The target was a flavodoxin-like domain-containing protein from Bacillota.

Target sequence: MANVHILIAYASKFGCTAKCARVLKEKLKEAEVTVVDLSNGHPDNLAKYDAIVVGGPVYAGKLLAPVQKFCEENEDTLGAKRLALFLCCGDGGRYEAYLNDCFGQRLREHAVACEHFGYEYHMEKMGFIFRTVVRLVARVKHSESHILESNIARLAGKLL

Starting minibinder: SVEDLLDEVEANTAADRKLIRNARKFMRRMRKVFANYPEAYEEAVRQLIAQVRDAIQAGATEAQYEQFMKDARESLQDARDFLIQINQ

This is the structural model for those sequences.
């Protein structure tokens, strides 16, 4: 049985994307999975992975900066590896536009899967200053959870 | 101005006065972070002042004041990081 080594490289601000990365890892349990939070570190030696998953949240139409930087710095390597991309965003109707704006055409066309994992907001877990920004600048009114596990499973199936 | 509401908060102890001084210094940092978001600034300052008032009225300890300011600083950092992200 082949022992596939998979990297999940993500960044998360409020926990939703980290939760999605954990769910994805469980759906890839037959592989050796390394999960890296790009906000807290960088993966070493991308060459050792058979496949790479890259993803992050979209806030106000923008991919979280550590993910964007990782893609820019490693474009050639990611373009040569088996690759999957994901976004966590609250407006599924705009997913295609976000995908096009958040990832370069080379990586999008190369990837074997591009998926929307849904979203989750826990307003009650935010400190009051940040919650004010989320309410008044991002216009998010309520705590809400809508994680799309079938889409996570679909990405996992296409990657393997 | 909304900052002037802090002057209305009654201090009973030296720890209360220290909390108020720290909150006033903190509002200067908030103003910088929210420079382009005056409505959000005003609301966040109103909430800060209300929470300072509530902590003093509840008789919170100096350790609780220190934790409050630590939590406020972390929340401001989260707000700053978010606002930087959406402006890229």
């Amino acid at each position: 049985m082949a022992n596939v080594h998979i990297l999940i490289a993500y960044a998360s601000k409020f926990g939703c994307t980290a939760k999605c990365a954990r769910v994805l890892k469980e759906k890839l349990k037959e592989a050796e999975v390394t999960v890296v939070d790009l906000s807290n570190g960088h993966p070493d030696n991308l060459a050792k992975y058979d496949a790479i998953v890259v993803g992050g949240p979209v806030y106000a139409g923008k991919l979280l900066a550590p993910v964007q930087k990782f893609c820019e710095e490693n474009e050639d390597t990611l373009g040569a590896k088996r690759l999957a991309l994901f976004l966590c965003c609250g407006d599924g109707g705009r997913y295609e536009a976000y995908l096009n704006d958040c990832f370069g055409q080379r990586l999008r066309e190369h990837a074997v899967a591009c998926e929307h994992f849904g979203y989750e907001y826990h307003m009650e877990k935010m400190g009051f200053i940040f919650r004010t920004v989320v309410r008044l600048v991002a216009r998010v009114k309520h705590s809400e959870s809508h994680i799309l596990e079938s889409n996570i499973a679909r990405l996992a199936g296409k990657l393997l | 101005s909304v900052e002037d509401l802090l002057d209305e908060v009654e201090a009973n102890t030296a720890a209360d006065r220290k909390l108020i001084r720290n909150a006033r210094k903190f509002m200067r940092r908030m103003r910088k972070v929210f420079a382009n978001y005056p409505e959000a600034y005003e609301e966040a300052v109103r909430q800060l002042i209300a929470q300072v008032r509530d902590a003093i009225q509840a008789g919170a300890t100096e350790a609780q004041y220190e934790q409050f300011m630590k939590d406020a600083r972390e929340s401001l950092q989260d707000a700053r990081d978010f606002l930087i992200q959406i402006n890229q």

All structures and binding outcomes described here were computed rather than measured.

## Mutant 1

F34Y/A44L/A72R diminished predicted affinity versus the parent sequence, here the starting design. Binder Y34 added a hydrogen bond to the backbone of target I129, and the enlarged side chains at 44 and 72 pressed against target F128 and I129. However, binder E43 and L48 lost their packing, suggesting that the added bulk displaced its neighbors. The edits were dropped.

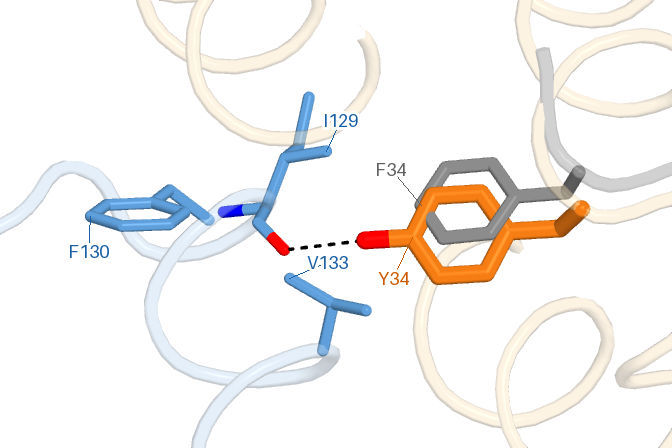
F34Y beside target I129, F130 and V133, with the old side chain gray, the new one orange and target residues blue. Throughout, dashed lines are the polar contacts of just the one model drawn; the text follows the consensus of the predictions, so the two can differ.

## Mutant 2

With F82K/I84K/Q85E, the binder was predicted to bind about as before. In its fourth helix, K82 gave up contacts with target Y59 and A138 but hydrogen-bonded to target Y121. Binder E85 bonded to the backbone of target A60, while position 84 stayed off the interface. Gains and losses may have cancelled, and the parent sequence was kept.

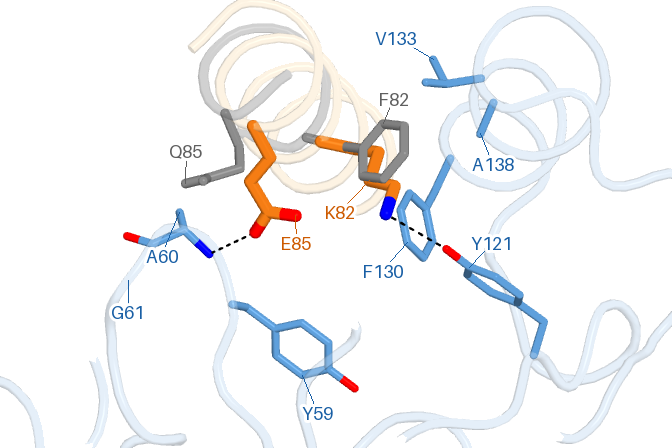
F82K/Q85E near target Y59, A60, Y121 and F130, with the old binder laid onto the new pose.

## Mutant 3

Predicted affinity for F34L/A72S/Q85F was essentially unaltered. Binder L34 largely withdrew from target I129 and V133, and S72 remained peripheral. Binder F85 left target L64 and A65 for a patch including Y59 and Y119, perhaps offsetting the loss at 34. None of the edits was kept.

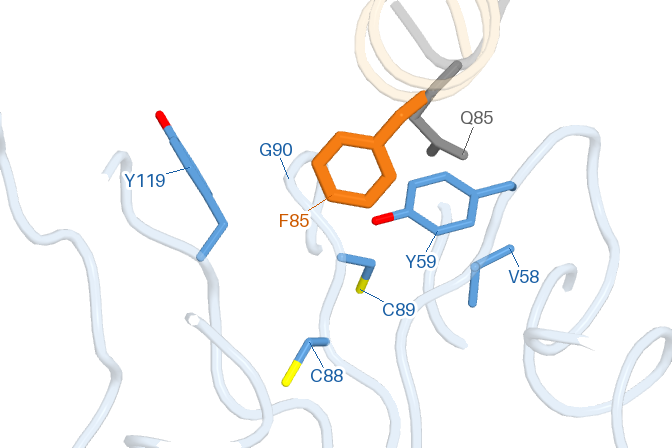
Q85F near target Y59, C89, G90 and Y119, with the old binder laid onto the new pose.

## Mutant 4

Relative to the parent sequence, A40H/E43R/I86V made the predicted interaction weaker and was discarded. Binder A40 and E43, in the third helix, had rested against target L136, while I86 had only grazed the target. The mutant could not be placed reliably, so its contacts offered no explanation.

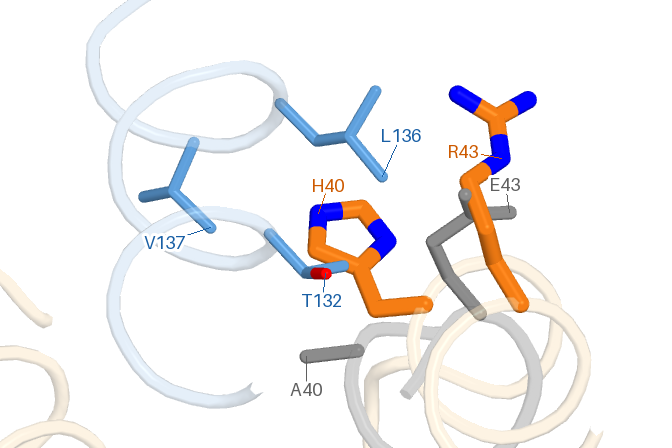
A40H/E43R with target T132, L136 and V137.

## Mutant 5

The binder bearing L76V/A79V/Q88Y fell far below the parent sequence in predicted binding and was set aside. Binder L76 had touched target I129, and A79 had nestled against target I129, F130 and V133. A branched valine may have been too bulky at 79, but the new pose was uncertain and no edit was tested alone.

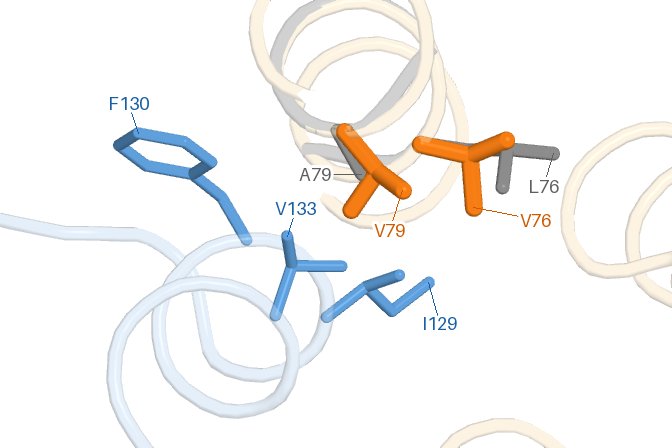
L76V/A79V near target I129, F130 and V133, with the mutant laid onto the earlier pose.

## Mutant 6

Y37L/E39M/L48K sharply diminished predicted affinity, so the parent sequence stayed. Binder Y37 had covered target V137, and L48 had met target F128, while E39 lay at the margin. Disturbing these hydrophobic contacts could have been costly, although without a dependable pose the cause remained open.

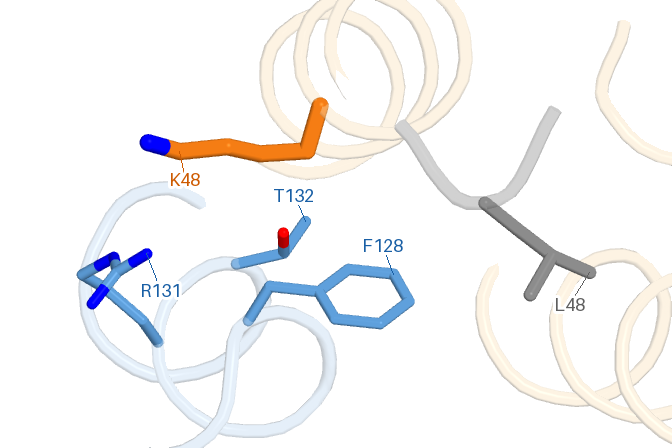
L48K near target F128, R131 and T132, with the mutant laid onto the earlier pose.

## Mutant 7

Once R31K/D81A/Q85E was introduced, the binder was predicted to bind more tightly. Binder D81 had scarcely reached target K13, whereas A81 settled against target Y59 and A60. Binder E85 hydrogen-bonded to the backbone of target A60 and G61, and binder D78 gained a bond to target Y59. Binder position 31 made no lasting contact.

A small methyl group at 81 plausibly let the helix approach this target loop, where a carboxylate could accept hydrogen bonds from backbone amides. The mutant became the parent sequence.

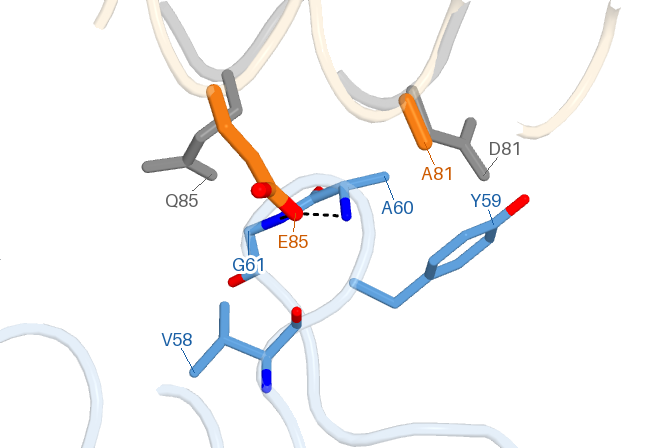
D81A/Q85E with target V58, Y59, A60 and G61, with the old binder laid onto the new pose.

## Mutant 8

Predicted affinity for L76I/A81S was compromised, and neither edit was kept. Binder I76 still touched target I129, but S81 only brushed target A60, and binder D78 lost its hydrogen bond to target Y59. Serine, though small, is polar and may have been a poor substitute for alanine against this loop.

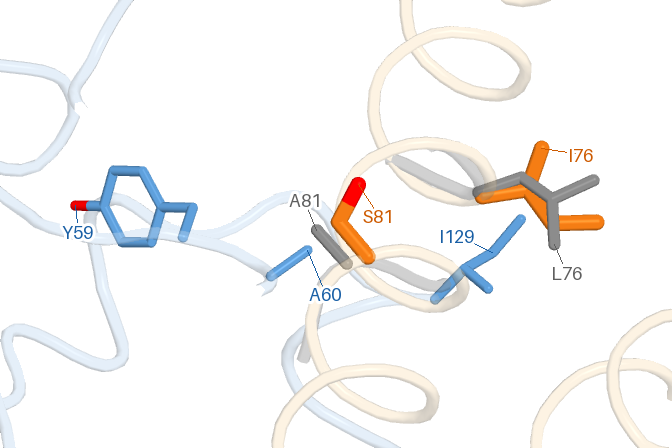
L76I/A81S with target Y59, A60 and I129.

## Mutant 9

R17K/A40V/A81D weakened the modelled interaction relative to the parent sequence. Binder K17 lay off the interface, and V40 added contact with target V133. Restoring aspartate at 81 removed the packing against target Y59 and A60, while binder D78 lost its salt bridge to target K13 and its bond to target Y59. These losses apparently outweighed the gains, and the edits were dropped.

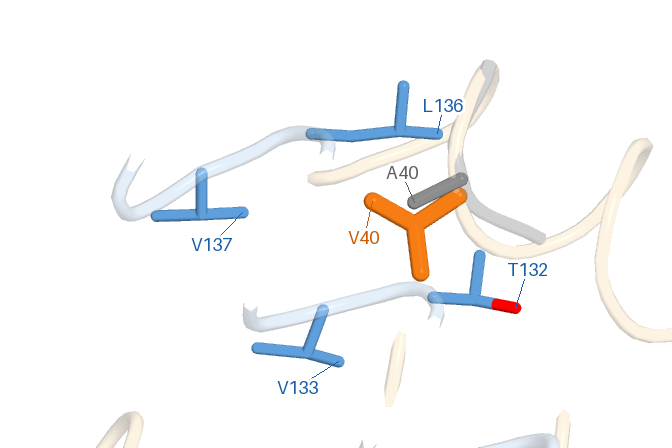
A40V near target T132, V133, L136 and V137, with the old binder laid onto the new pose.

## Mutant 10

The binder bearing E39D/F68L/A81Q underperformed the parent sequence in prediction and was discarded. Binder positions 39 and 68 had made only glancing contacts. Q81 lost alanine's hold on target Y59 and A60, and binder D78 again lost its hydrogen bond. Because glutamine is neutral, charge alone seemed unlikely to explain the preference at 81.

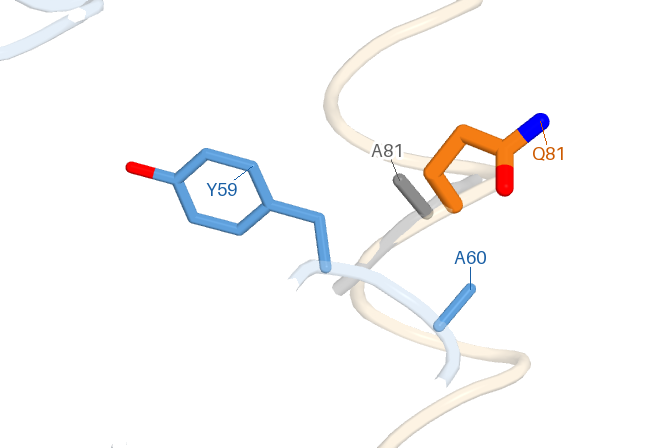
A81Q with target Y59 and A60.

## Mutant 11

E85V/Q88E diminished computed affinity versus the parent sequence, which was retained. The side chain of binder V85 could not reproduce glutamate's hydrogen bonds to the backbone of target A60 and G61, and binder A81 lost its packing too. Binder E88 formed a salt bridge with target R94, apparently too little to compensate.

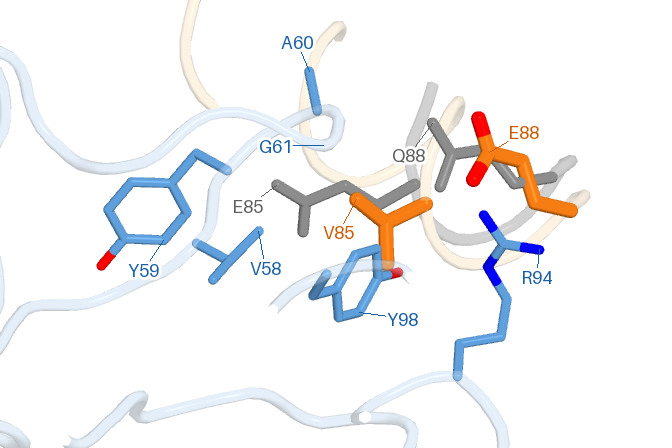
E85V/Q88E with target Y59, A60, G61 and R94.

## Mutant 12

With F26L/Q51M/A81D, the binder was expected to bind more loosely. Binder L26 barely reached target I129, while M51 preserved contact with target F128. Binder D81 disengaged from the target loop, and E85 lost packing there. A new salt bridge between binder E43 and target R135 did not rescue the mutant, which was dropped.

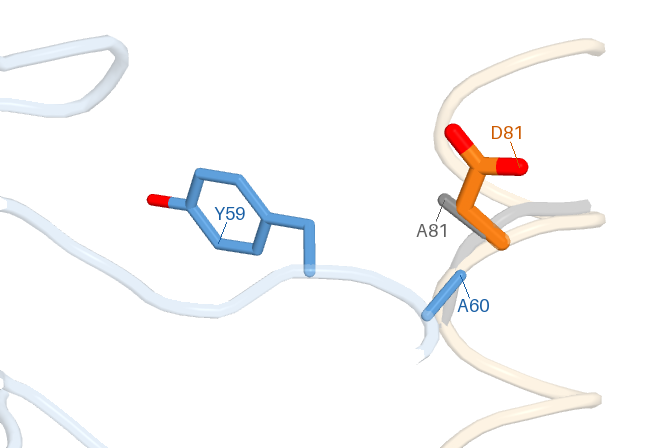
A81D with target Y59 and A60.

## Mutant 13

Predicted affinity for F34L/Y37D improved, making this the parent sequence. Binder L34 kept only a light touch on target V133, and D37, in a loop, contacted target V137 as tyrosine had. These local contacts did not explain the gain.

Elsewhere, binder S75 added a hydrogen bond to the backbone of target F128, and binder I84 and Q88 reached target A60 and R94, respectively. The binder may have settled differently as a whole, a reason to look beyond the edited positions.

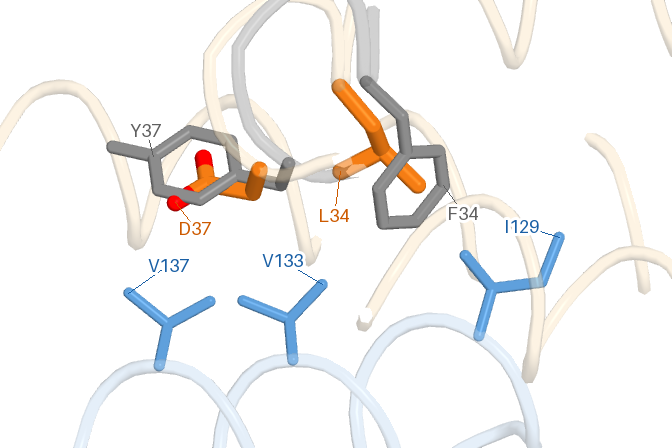
F34L/Y37D with target I129, V133 and V137.

## Mutant 14

Relative to the parent sequence, E43N/S75N made the predicted interaction far weaker and was rejected. Binder N43 still met target T132 and L136. Binder S75 had hydrogen-bonded to the target backbone from G127 through F130, where a helix begins. N75 lost the G127 bond, and binder E85 lost part of its hold on target Y59 and A60. The longer amide may have fitted less well, though these modest changes did not fully explain so large a drop.

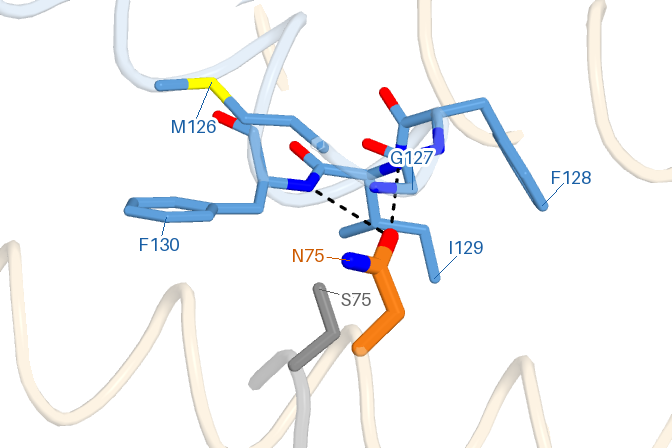
S75N with target G127, F128, I129 and F130.

## Mutant 15

The binder bearing A44Q/A79G/A81K greatly underperformed the parent sequence in prediction and was discarded. No trustworthy pose emerged. Glycine at 79 removed a methyl group that had touched target I129 and V133, and it also tends to destabilize helices. Binder Q44 and K81 put long side chains in place of alanines near the target. Any of these could have contributed.

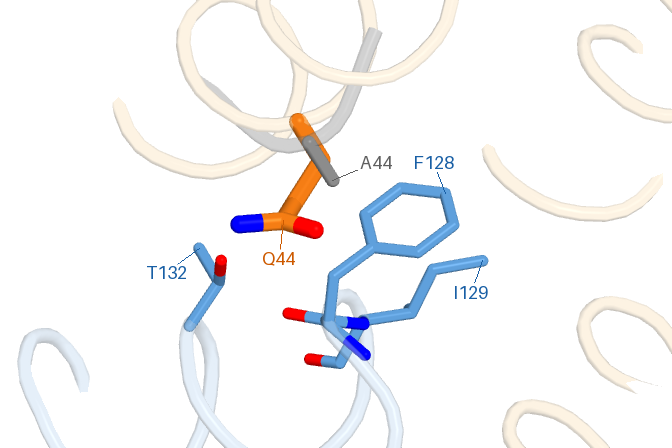
A44Q near target F128, I129 and T132, with the mutant laid onto the earlier pose.

## Mutant 16

L48R/F82W/I86L improved predicted affinity over the parent sequence and was carried forward. Binder W82 kept phenylalanine's contacts with target Y121, F130, V133, V134 and A138, extended to V137 and hydrogen-bonded to Y121. Binder R48 still lay against target F128, and L86 stayed peripheral.

Tryptophan offers a broad nonpolar face and a hydrogen-bond donor, which seemed well suited to a hydrophobic patch containing a tyrosine. Its contribution was not isolated from the other edits, however.

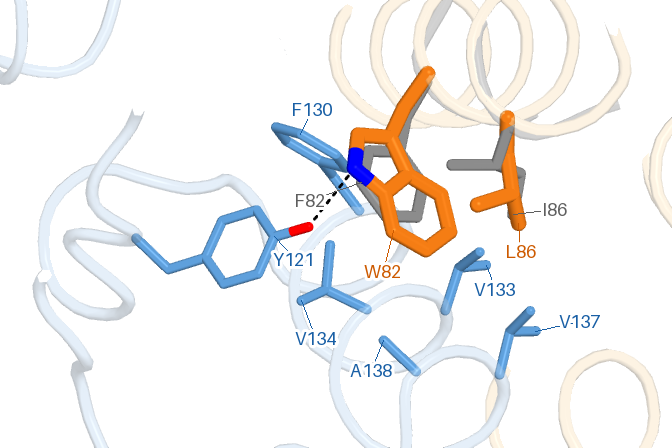
F82W/I86L with target Y121, F130, V133, V134, V137 and A138.

## Mutant 17

Once F26L/A81S was introduced, the binder was predicted to bind far more loosely. Binder L26 nearly lost touch with target I129, and S81 only skimmed target A60. Binder D78 let go of target Y59, and binder E74 lost a salt bridge to target K13. Weakening separate parts of the interface together may explain the size of the loss. The edits were dropped.

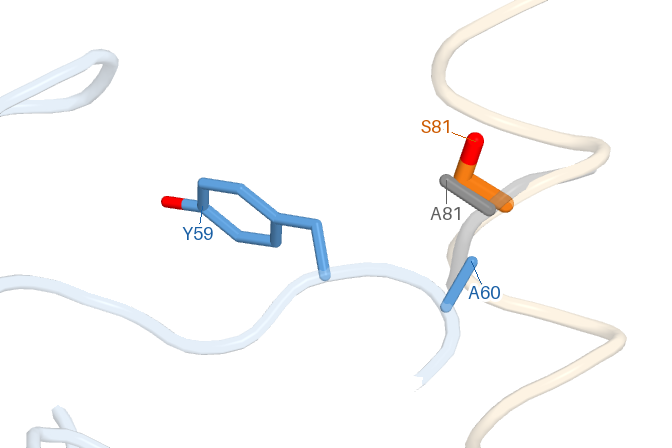
A81S with target Y59 and A60.

## The resulting design

Mutant 16 was the best overall, with far better predicted binding than the starting design. It had accumulated R31K/F34L/Y37D/L48R/D81A/F82W/Q85E/I86L.

Final sequence: SVEDLLDEVEANTAADRKLIRNARKFMRRMKKVLANDPEAYEEAVRQRIAQVRDAIQAGATEAQYEQFMKDARESLQDARAWLIELNQ

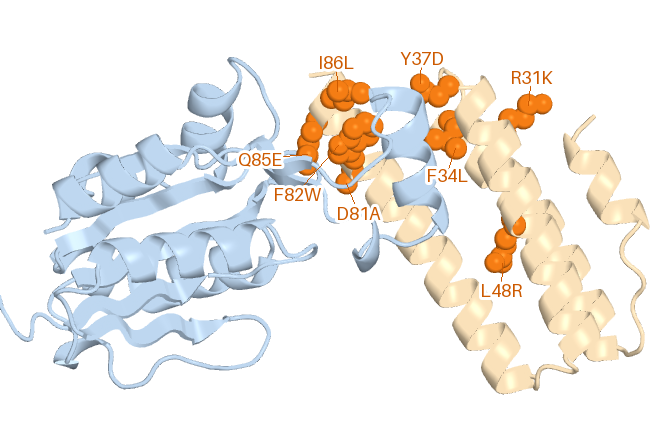
The whole final complex, with the target pale blue, the binder pale orange and side chains that differ from the start as orange spheres.

## What the predictions favored

The predictions favored a binder whose fourth helix joined the target's hydrophobic helix, F128 to A138, to its loop at Y59 to G61. Because edits always came in groups, the preferences at single positions were inferences.

Against the target helix, the favored binder residues were a small hydrogen-bonding serine at 75, leucine at 76, a compact alanine at 79 and a large aromatic at 82, where tryptophan also bonded to target Y121. Binder F26 covered target I129, while binder Q47, R48 and Q51 gathered around target F128. Against the loop, the models preferred alanine at binder position 81 for close packing, glutamate at 85 for backbone hydrogen bonds and aspartate at 78 to link target K13 and Y59.

The predictions argued against polar or longer side chains at binder position 81, valine at 85, asparagine at 75, leucine at 26, extra bulk at 44, and either glycine or valine at 79. They favored preserving the close fit at both target surfaces over gaining a peripheral salt bridge at its expense.